Designing a minibinder for 8-oxo-dGTP diphosphatase

A histidine, set beside an arginine in a loop, is the landmark of this site on 8-oxo-dGTP diphosphatase from a Gemmatimonadota bacterium. The binder is a helical protein of 80 residues. Every structure and binding effect described here is predicted by computer, with nothing measured.

Target sequence: MAQVRRPTLSDADGARRDRDRGRHGHRPHLSTVDEHATVPVVASVVRRGDRYLLGRRPAAKRHGGLWEFPGGKVLEGESRLEAARRELAEELDLAVVSLGDLLLSVHDEGSPFVIEFFETVAEGTPVAREHTDLGWFGFPELRSLALAPADARFVAHLARGNP

Starting binder: MASFEEKQKVLKEMYEILKKYAEEHPEEVDEEFLEEFSGQMKLEEEGILTEANASVMLKRAEESPFSDLFTEEQKEVAKQ

Here is the predicted structure of the unmutated complex.
């Protein structure tokens, strides 16, 4: 049976396990049943006023140079809240207070990753510990950023609900 | 400076060149790079690709090991 990895959403290297797709392959298949070796990733949608927090991925990683909502892989035995709390503390020095609604779930094409966008309440001043840049973007700016593909789909989703 | 439409056109052209090359030389193309490029093309098909995304992806393609597969005109747009 195949199994999976630990780095952040970026993950060019999260792999051999690497390769996630884990350790070997098989199926159940398709429908909404969990037949695939997918890896859930929490993407935290942190707002303050009308602005959203994003970070720019390092150039060498998967989707490098593109902006993303911060987050990372949900580890074995970890809840989504625990994953968000751990990742935002490690990446941004932020303390997650709560995880709200799941806003959208997007498969990151060509990978085992399913990106789950959660409303997230976090305290503190973000520090770029892993990202090459951070920004608080109002919605018009957000729509013009060079976003990672899953994040672009999420922003398009927001545009339909928040013109 | 290249327009968004010119960037979209060149991005599609570069993707088709890379896809064809990968079919002919499967061991020479980084599958992750091709998959990332494919993801951008799907955004384009859905009408949600931004000019900023196109510019980043064009630059990555021009700077990649596959740069010699592209025409000088395509590379010129990618540097915009």
């Amino acid at each position: 049976m195949a199994q999976v990895r630990r780095p952040t959403l970026s993950d060019a290297d999260g792999a051999r396990r690497d390769r996630d797709r884990g350790r070997h392959g098989h199926r159940p298949h398709l429908s909404t049943v969990d037949e695939h070796a997918t890896v859930p990733v929490v993407a935290s949608v942190v707002r303050r006023g009308d602005r959203y927090l994003l970070g720019r991925r390092p150039a060498a990683k998967r989707h490098g140079g593109l902006w993303e909502f911060p987050g990372g892989k949900v580890l074995e035995g970890e809840s989504r809240l625990e994953a968000a709390r751990r990742e935002l503390a490690e990446e941004l020095d932020l303390a997650v207070v709560s995880l709200g609604d799941l806003l959208l779930s997007v498969h990151d094409e060509g990978s085992p990753f399913v990106i789950e966008f959660f409303e997230t309440v976090a305290e503190g001043t973000p520090v770029a510990r892993e990202h090459t840049d951070l920004g608080w973007f109002g919605f018009p700016e957000l729509r013009s950023l060079a976003l990672a593909p899953a994040d672009a789909r999420f922003v398009a989703h927001l545009a339909r609900g928040n013109p | 400076m290249a327009s968004f439409e010119e960037k979209q056109k060149v991005l599609k052209e570069m993707y088709e060149i890379l896809k064809k090359y990968a079919e002919e030389h499967p061991e020479e193309v980084d599958e992750e790079f091709l998959e990332e490029f494919s993801g951008q093309m799907k955004l384009e098909e859905e009408g949600i690709l931004t000019e900023a995304n196109a510019s980043v992806m064009l630059k990555r393609a021009e700077e990649s090991p596959f740069s010699d597969l592209f025409t000088e005109e395509q590379k010129e747009v990618a540097k915009q």

At the start, the binder's second helix places E36 against the target's loop residues R62 and H63, and forms salt bridges from K42 to target E109 and from E46 to target R153. Binder I48, in the following loop, rests against target R153 and A156. The third helix meets target L66, A146 and L147. Each swap below is made in the binder, starting from the best design so far.

1. Q: I need a binder at least as good as the starting design. Does the I48→V mutant clear that bar? A: No, it is predicted to fall short. Isoleucine in this loop reaches both R153 and A156 of the target, while valine, one carbon smaller, keeps only A156. It probably covers too little of the target's helix. I48 stays.

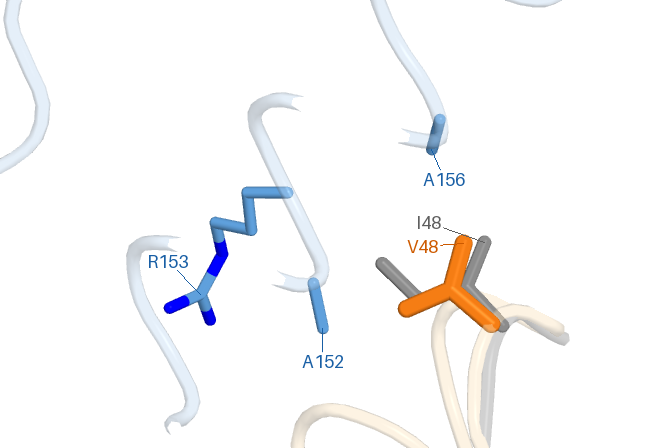
The I48→V swap near target A152, R153 and A156, with the old side chain in gray, the new one in orange and target residues in blue. Here and below, any dashes link polar atoms that lie close in one sampled model; a bond that most other predictions lack is treated as absent in the text.

2. Q: Is the effect of E32→D on affinity enhancing, neutral or detrimental? A: Neutral, by prediction. The glutamate, in the second helix, has no lasting contact with the target, and aspartate only grazes target R62. The charge is unchanged, and there seems little to gain or lose here. The swap is not kept.

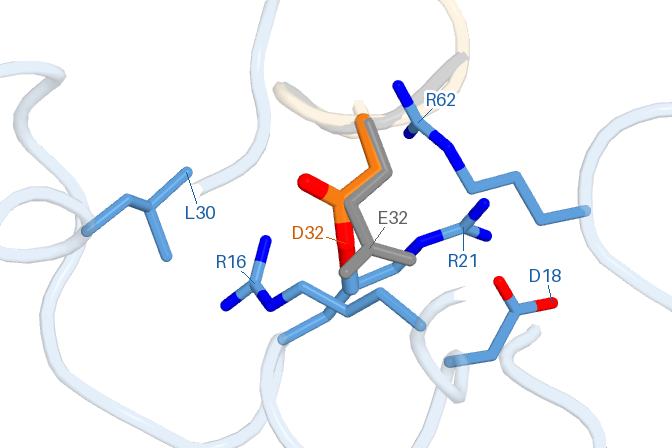
E32→D with target R16, D18, R21 and R62, the old binder overlaid on the new pose.

3. Q: Would the E35→D mutant bind less well than the best design so far? A: No, it is expected to bind about as well. Glutamate in the second helix brushes target R62 and G110, whereas the shorter aspartate settles against G110. That small exchange apparently matters little, and E35 remains.

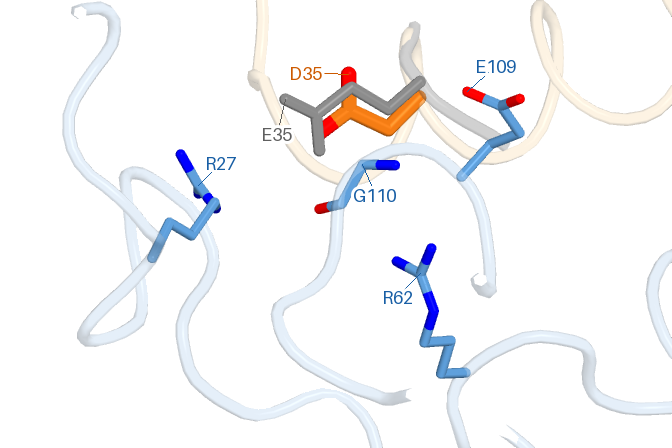
E35→D with target R27, R62, E109 and G110, the old binder overlaid on the new pose.

4. Q: Does the E36→R mutant at least equal the best design so far? A: No, its predicted binding is weaker. E36 lies against target R62 and H63 and hydrogen-bonds to the H63 backbone. Arginine gives all that up and merely skims target A60 and K61. A positive side chain is probably unwelcome beside K61 and R62, so E36 is retained.

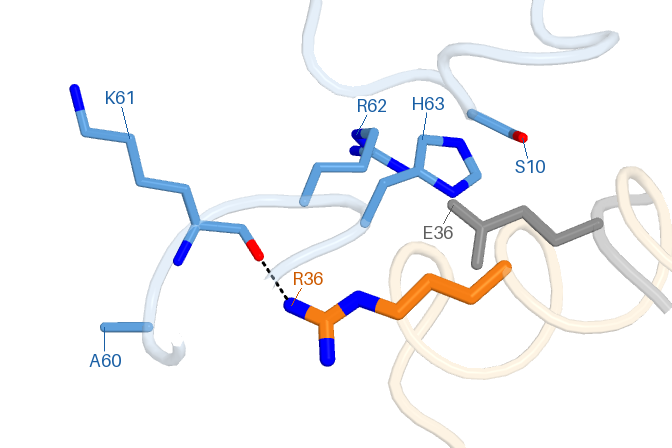
E36→R beside target A60, K61, R62 and H63.

5. Q: How does R60→E affect affinity: does it enhance it, leave it alone or harm it? A: The modelled effect is harmful. Binder R60, in the third helix, lightly touches target H63 and G64. Glutamate instead brushes R62, the binder repositions, and E36 loses its hydrogen bond to the H63 backbone. An acid might seem suited to this basic loop, but the disturbance nearby may outweigh any attraction. R60 stays.

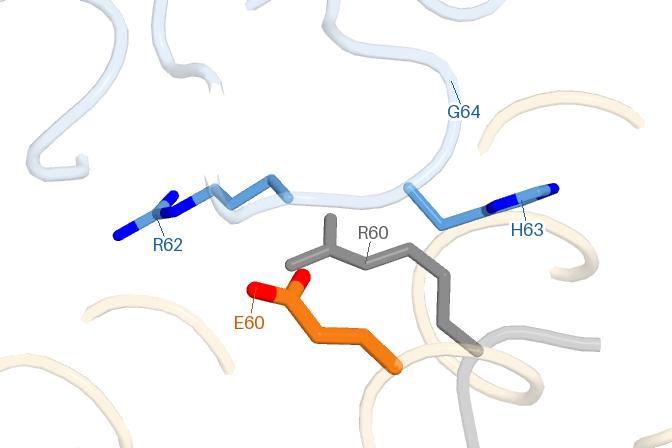
R60→E beside target R62, H63 and G64.

6. Q: Would M57→Y weaken binding relative to the best design so far? A: No, it is predicted to strengthen it. Methionine in the third helix makes no consistent contact. Tyrosine lies against L66, on a strand of the target, and the binder adjusts its seat. A broad, rigid ring plausibly covers the leucine better than a flexible chain does. This mutant becomes the best design so far.

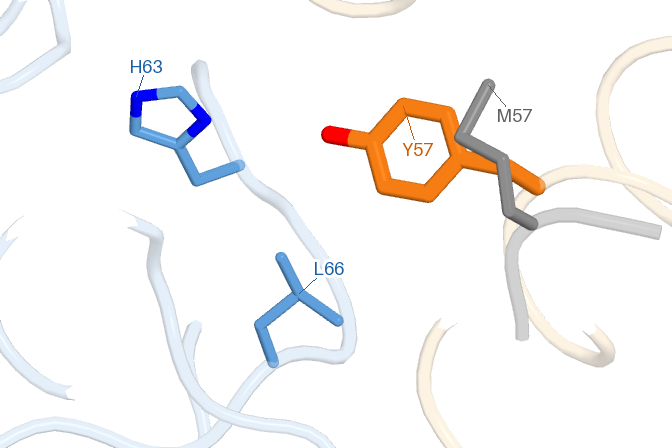
M57→Y with target H63 and L66.

7. Q: With the tyrosine design setting the bar, does A52→N clear it? A: No, the prediction puts it below. Alanine in the third helix sits against target A146. Asparagine keeps that contact and adds a hydrogen bond to the backbone of target S144, so the contacts alone do not explain the loss. Stripping water from the amide may cost more than the bond repays. A52 is kept.

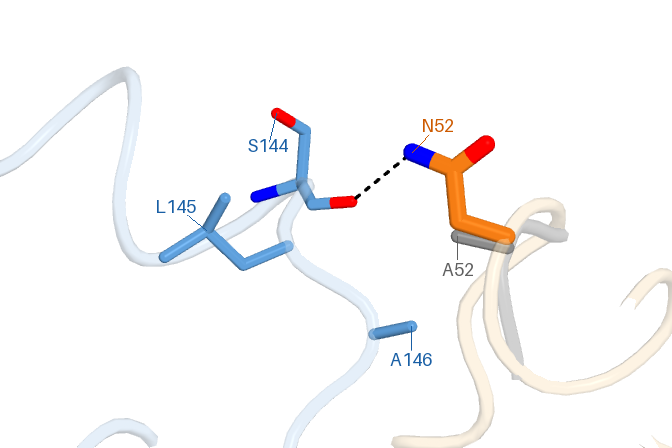
A52→N beside target S144, L145 and A146.

8. Q: Should E36→N be classed as enhancing, neutral or detrimental? A: Detrimental to computed affinity. Asparagine is shorter than glutamate and uncharged. It loses the contact with target R62 and the hydrogen bond to the H63 backbone, leaving only a faint touch on H63. Binder A52 gains contact with target L145, but apparently cannot compensate. E36 stays.

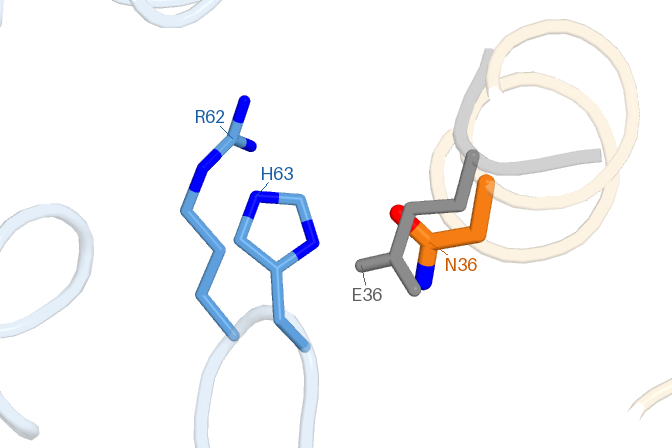
E36→N with target R62 and H63.

9. Q: Would the Y57→Q mutant bind less well than the best design so far? A: Yes, less well in the model. The tyrosine's contact with target L66 disappears, glutamine finds no regular partner, and the binder moves. Methionine also failed to engage L66 from here, which suggests that the ring supplies the useful surface. Y57 is retained.

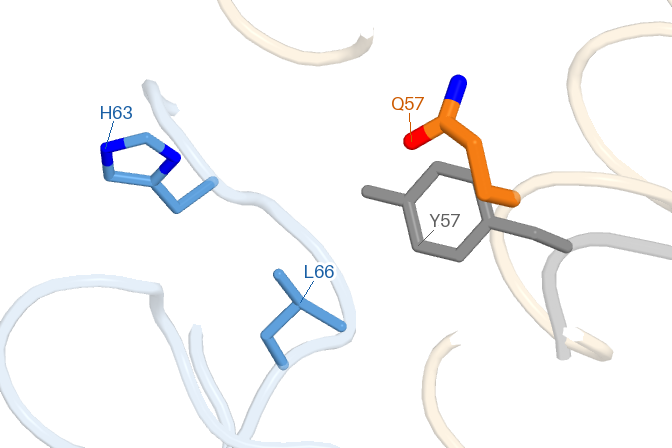
Y57→Q with target H63 and L66.

10. Q: Is the I48→L mutant at least as good as the best design so far? A: Yes, it is predicted to roughly match it. In the current design, I48 contacts target A156, and leucine contacts R153 instead. Elsewhere, binder E46 comes near the like-charged target E109, and binder E35 loses a contact with target G110. Given the valine result, side-chain size may matter more here than the exact partner. With no clear gain, I48 stays.

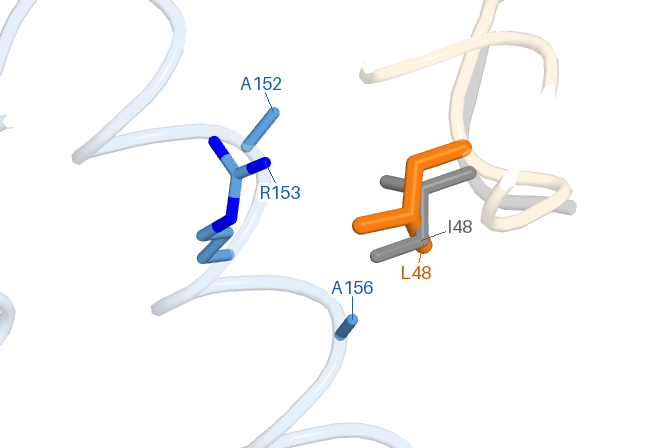
I48→L near target A152, R153 and A156.

11. Q: What does G39→E do to affinity: enhance it, leave it unchanged or reduce it? A: It greatly enhances predicted affinity. Glycine, in the second helix, has no side chain to offer the target. Glutamate forms a salt bridge with target R62, hydrogen-bonds to H63 and nestles against H63 and P149. The binder resettles, and its E35 leaves target G110. The new acid is also close to target D108, but its pairing with the loop seems to far outweigh that repulsion. The mutant is now the best design so far.

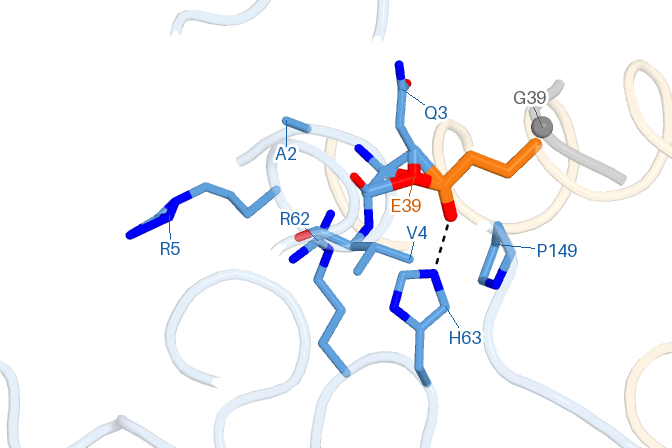
G39→E with target R5, R62, H63 and P149.

12. Q: Would V56→F bind less well than the design carrying E39? A: No, it is expected to bind better. Valine in the third helix contacts only target L66 at this stage, while phenylalanine spans G65, L66 and A146. The binder shifts and its L43 loses contact with target P149, yet the wider nonpolar cover probably more than pays for that. F56 is carried forward.

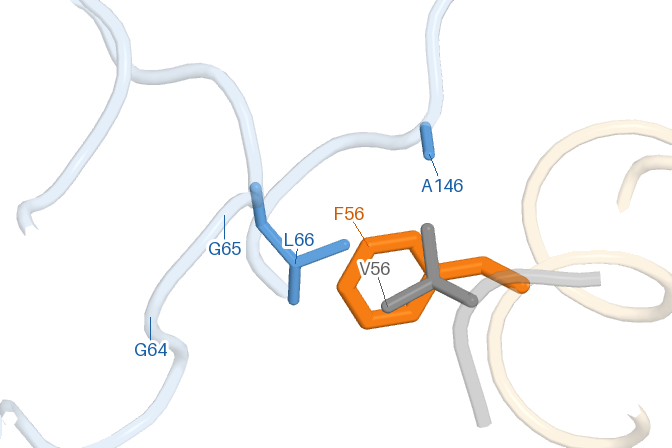
V56→F among target G64, G65, L66 and A146.

13. Q: Does the E36→Y mutant meet the standard of the best design so far? A: No, it is computed to fall short. Tyrosine preserves the contact with target H63 and the hydrogen bond to its backbone, and it also leans on R62, so lost contacts are not the explanation. Like arginine and asparagine, it lacks a negative charge, which may be what this basic loop favors. E36 remains.

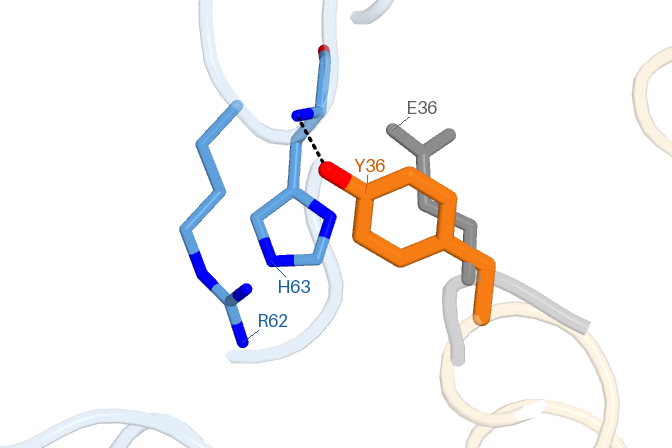
E36→Y beside target R62 and H63.

14. Q: Is E39→M enhancing, neutral or detrimental for affinity? A: Detrimental, according to the prediction. Methionine fits against target H63, E109 and P149, but cannot make glutamate's salt bridge to R62 and loses its hydrogen bond to H63. The binder moves, and its E36 parts from H63 altogether. Binder K42 gains a salt bridge with target E109, though the design still suffers. Filling this space seems insufficient without the acid, so E39 stays.

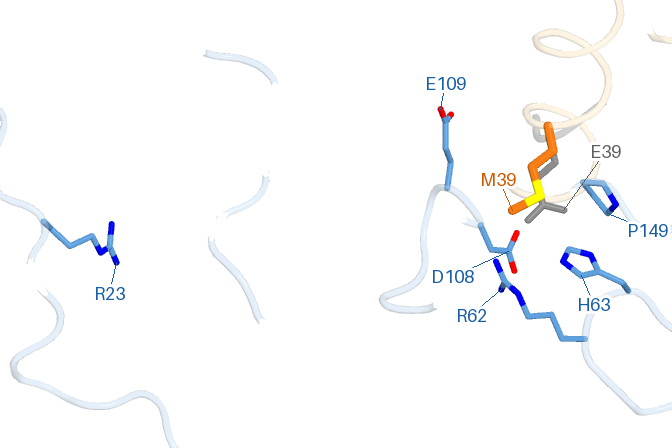
E39→M with target R62, H63, D108, E109 and P149.

15. Q: In the design that now has E39, F56 and Y57, would E32→D bind less well? A: No, predicted binding is about the same. E32 now hydrogen-bonds to target H24, and aspartate trades that for a salt bridge with target R62. One polar contact appears to be worth about as much as the other. E32 is kept.

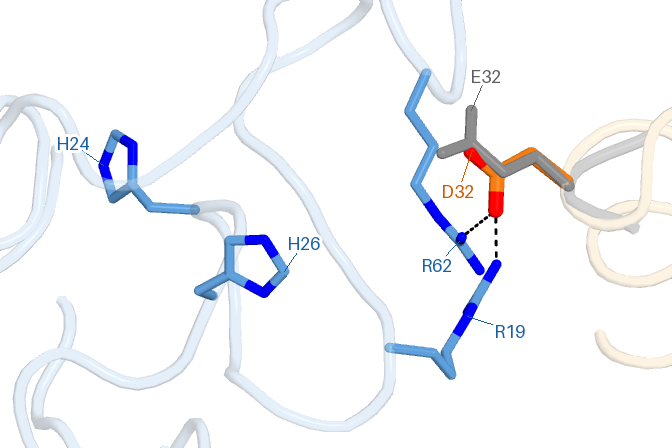
E32→D with target R19, H24, H26 and R62.

The best design overall carries G39→E, V56→F and M57→Y. It is predicted to bind far better than the starting design, and its interface is modelled with confidence.

Final binder: MASFEEKQKVLKEMYEILKKYAEEHPEEVDEEFLEEFSEQMKLEEEGILTEANASFYLKRAEESPFSDLFTEEQKEVAKQ

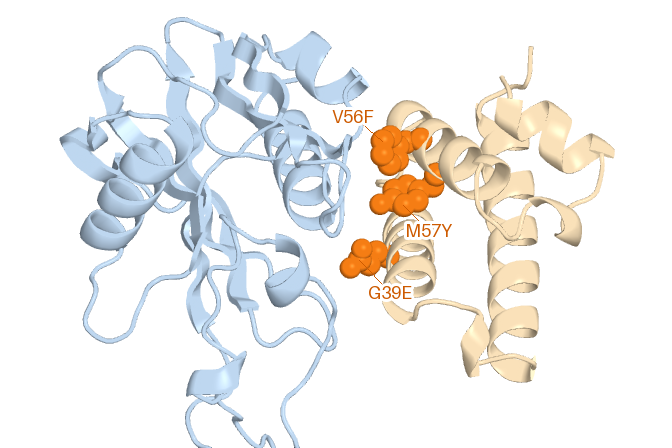
The whole final complex, with the target in pale blue, the binder in pale orange and the side chains that differ from the start as orange spheres.

What does this target want from a binder? The predictions favor acidic side chains facing its R62 and H63 loop. Binder E39 brings the largest gain and pairs with both residues, while E36 holds the H63 backbone and outperforms every replacement tried. In the final model, binder E35 also forms a salt bridge with R62, and binder R60 hydrogen-bonds to the backbone of target G64. Positions 32 and 35 accepted either acid when tested.

Around target G65, L66 and A146, the predictions favor aromatic rings at binder positions 56 and 57, with a small alanine at 52 against target L145 and A146. Binder N53 hydrogen-bonds to the backbone of target L147. At target R153 and A156, isoleucine or leucine suits binder position 48, alongside the L43 contact and the E46 salt bridge to R153. N53, L43 and E46 were never varied, so their value is inferred from contacts alone.

The predictions argue against removing the acid at binder position 36 or 39, shrinking 48 to valine, placing an amide at 52 or 57, and reversing the charge at 60. An added contact or hydrogen bond does not by itself ensure better predicted binding.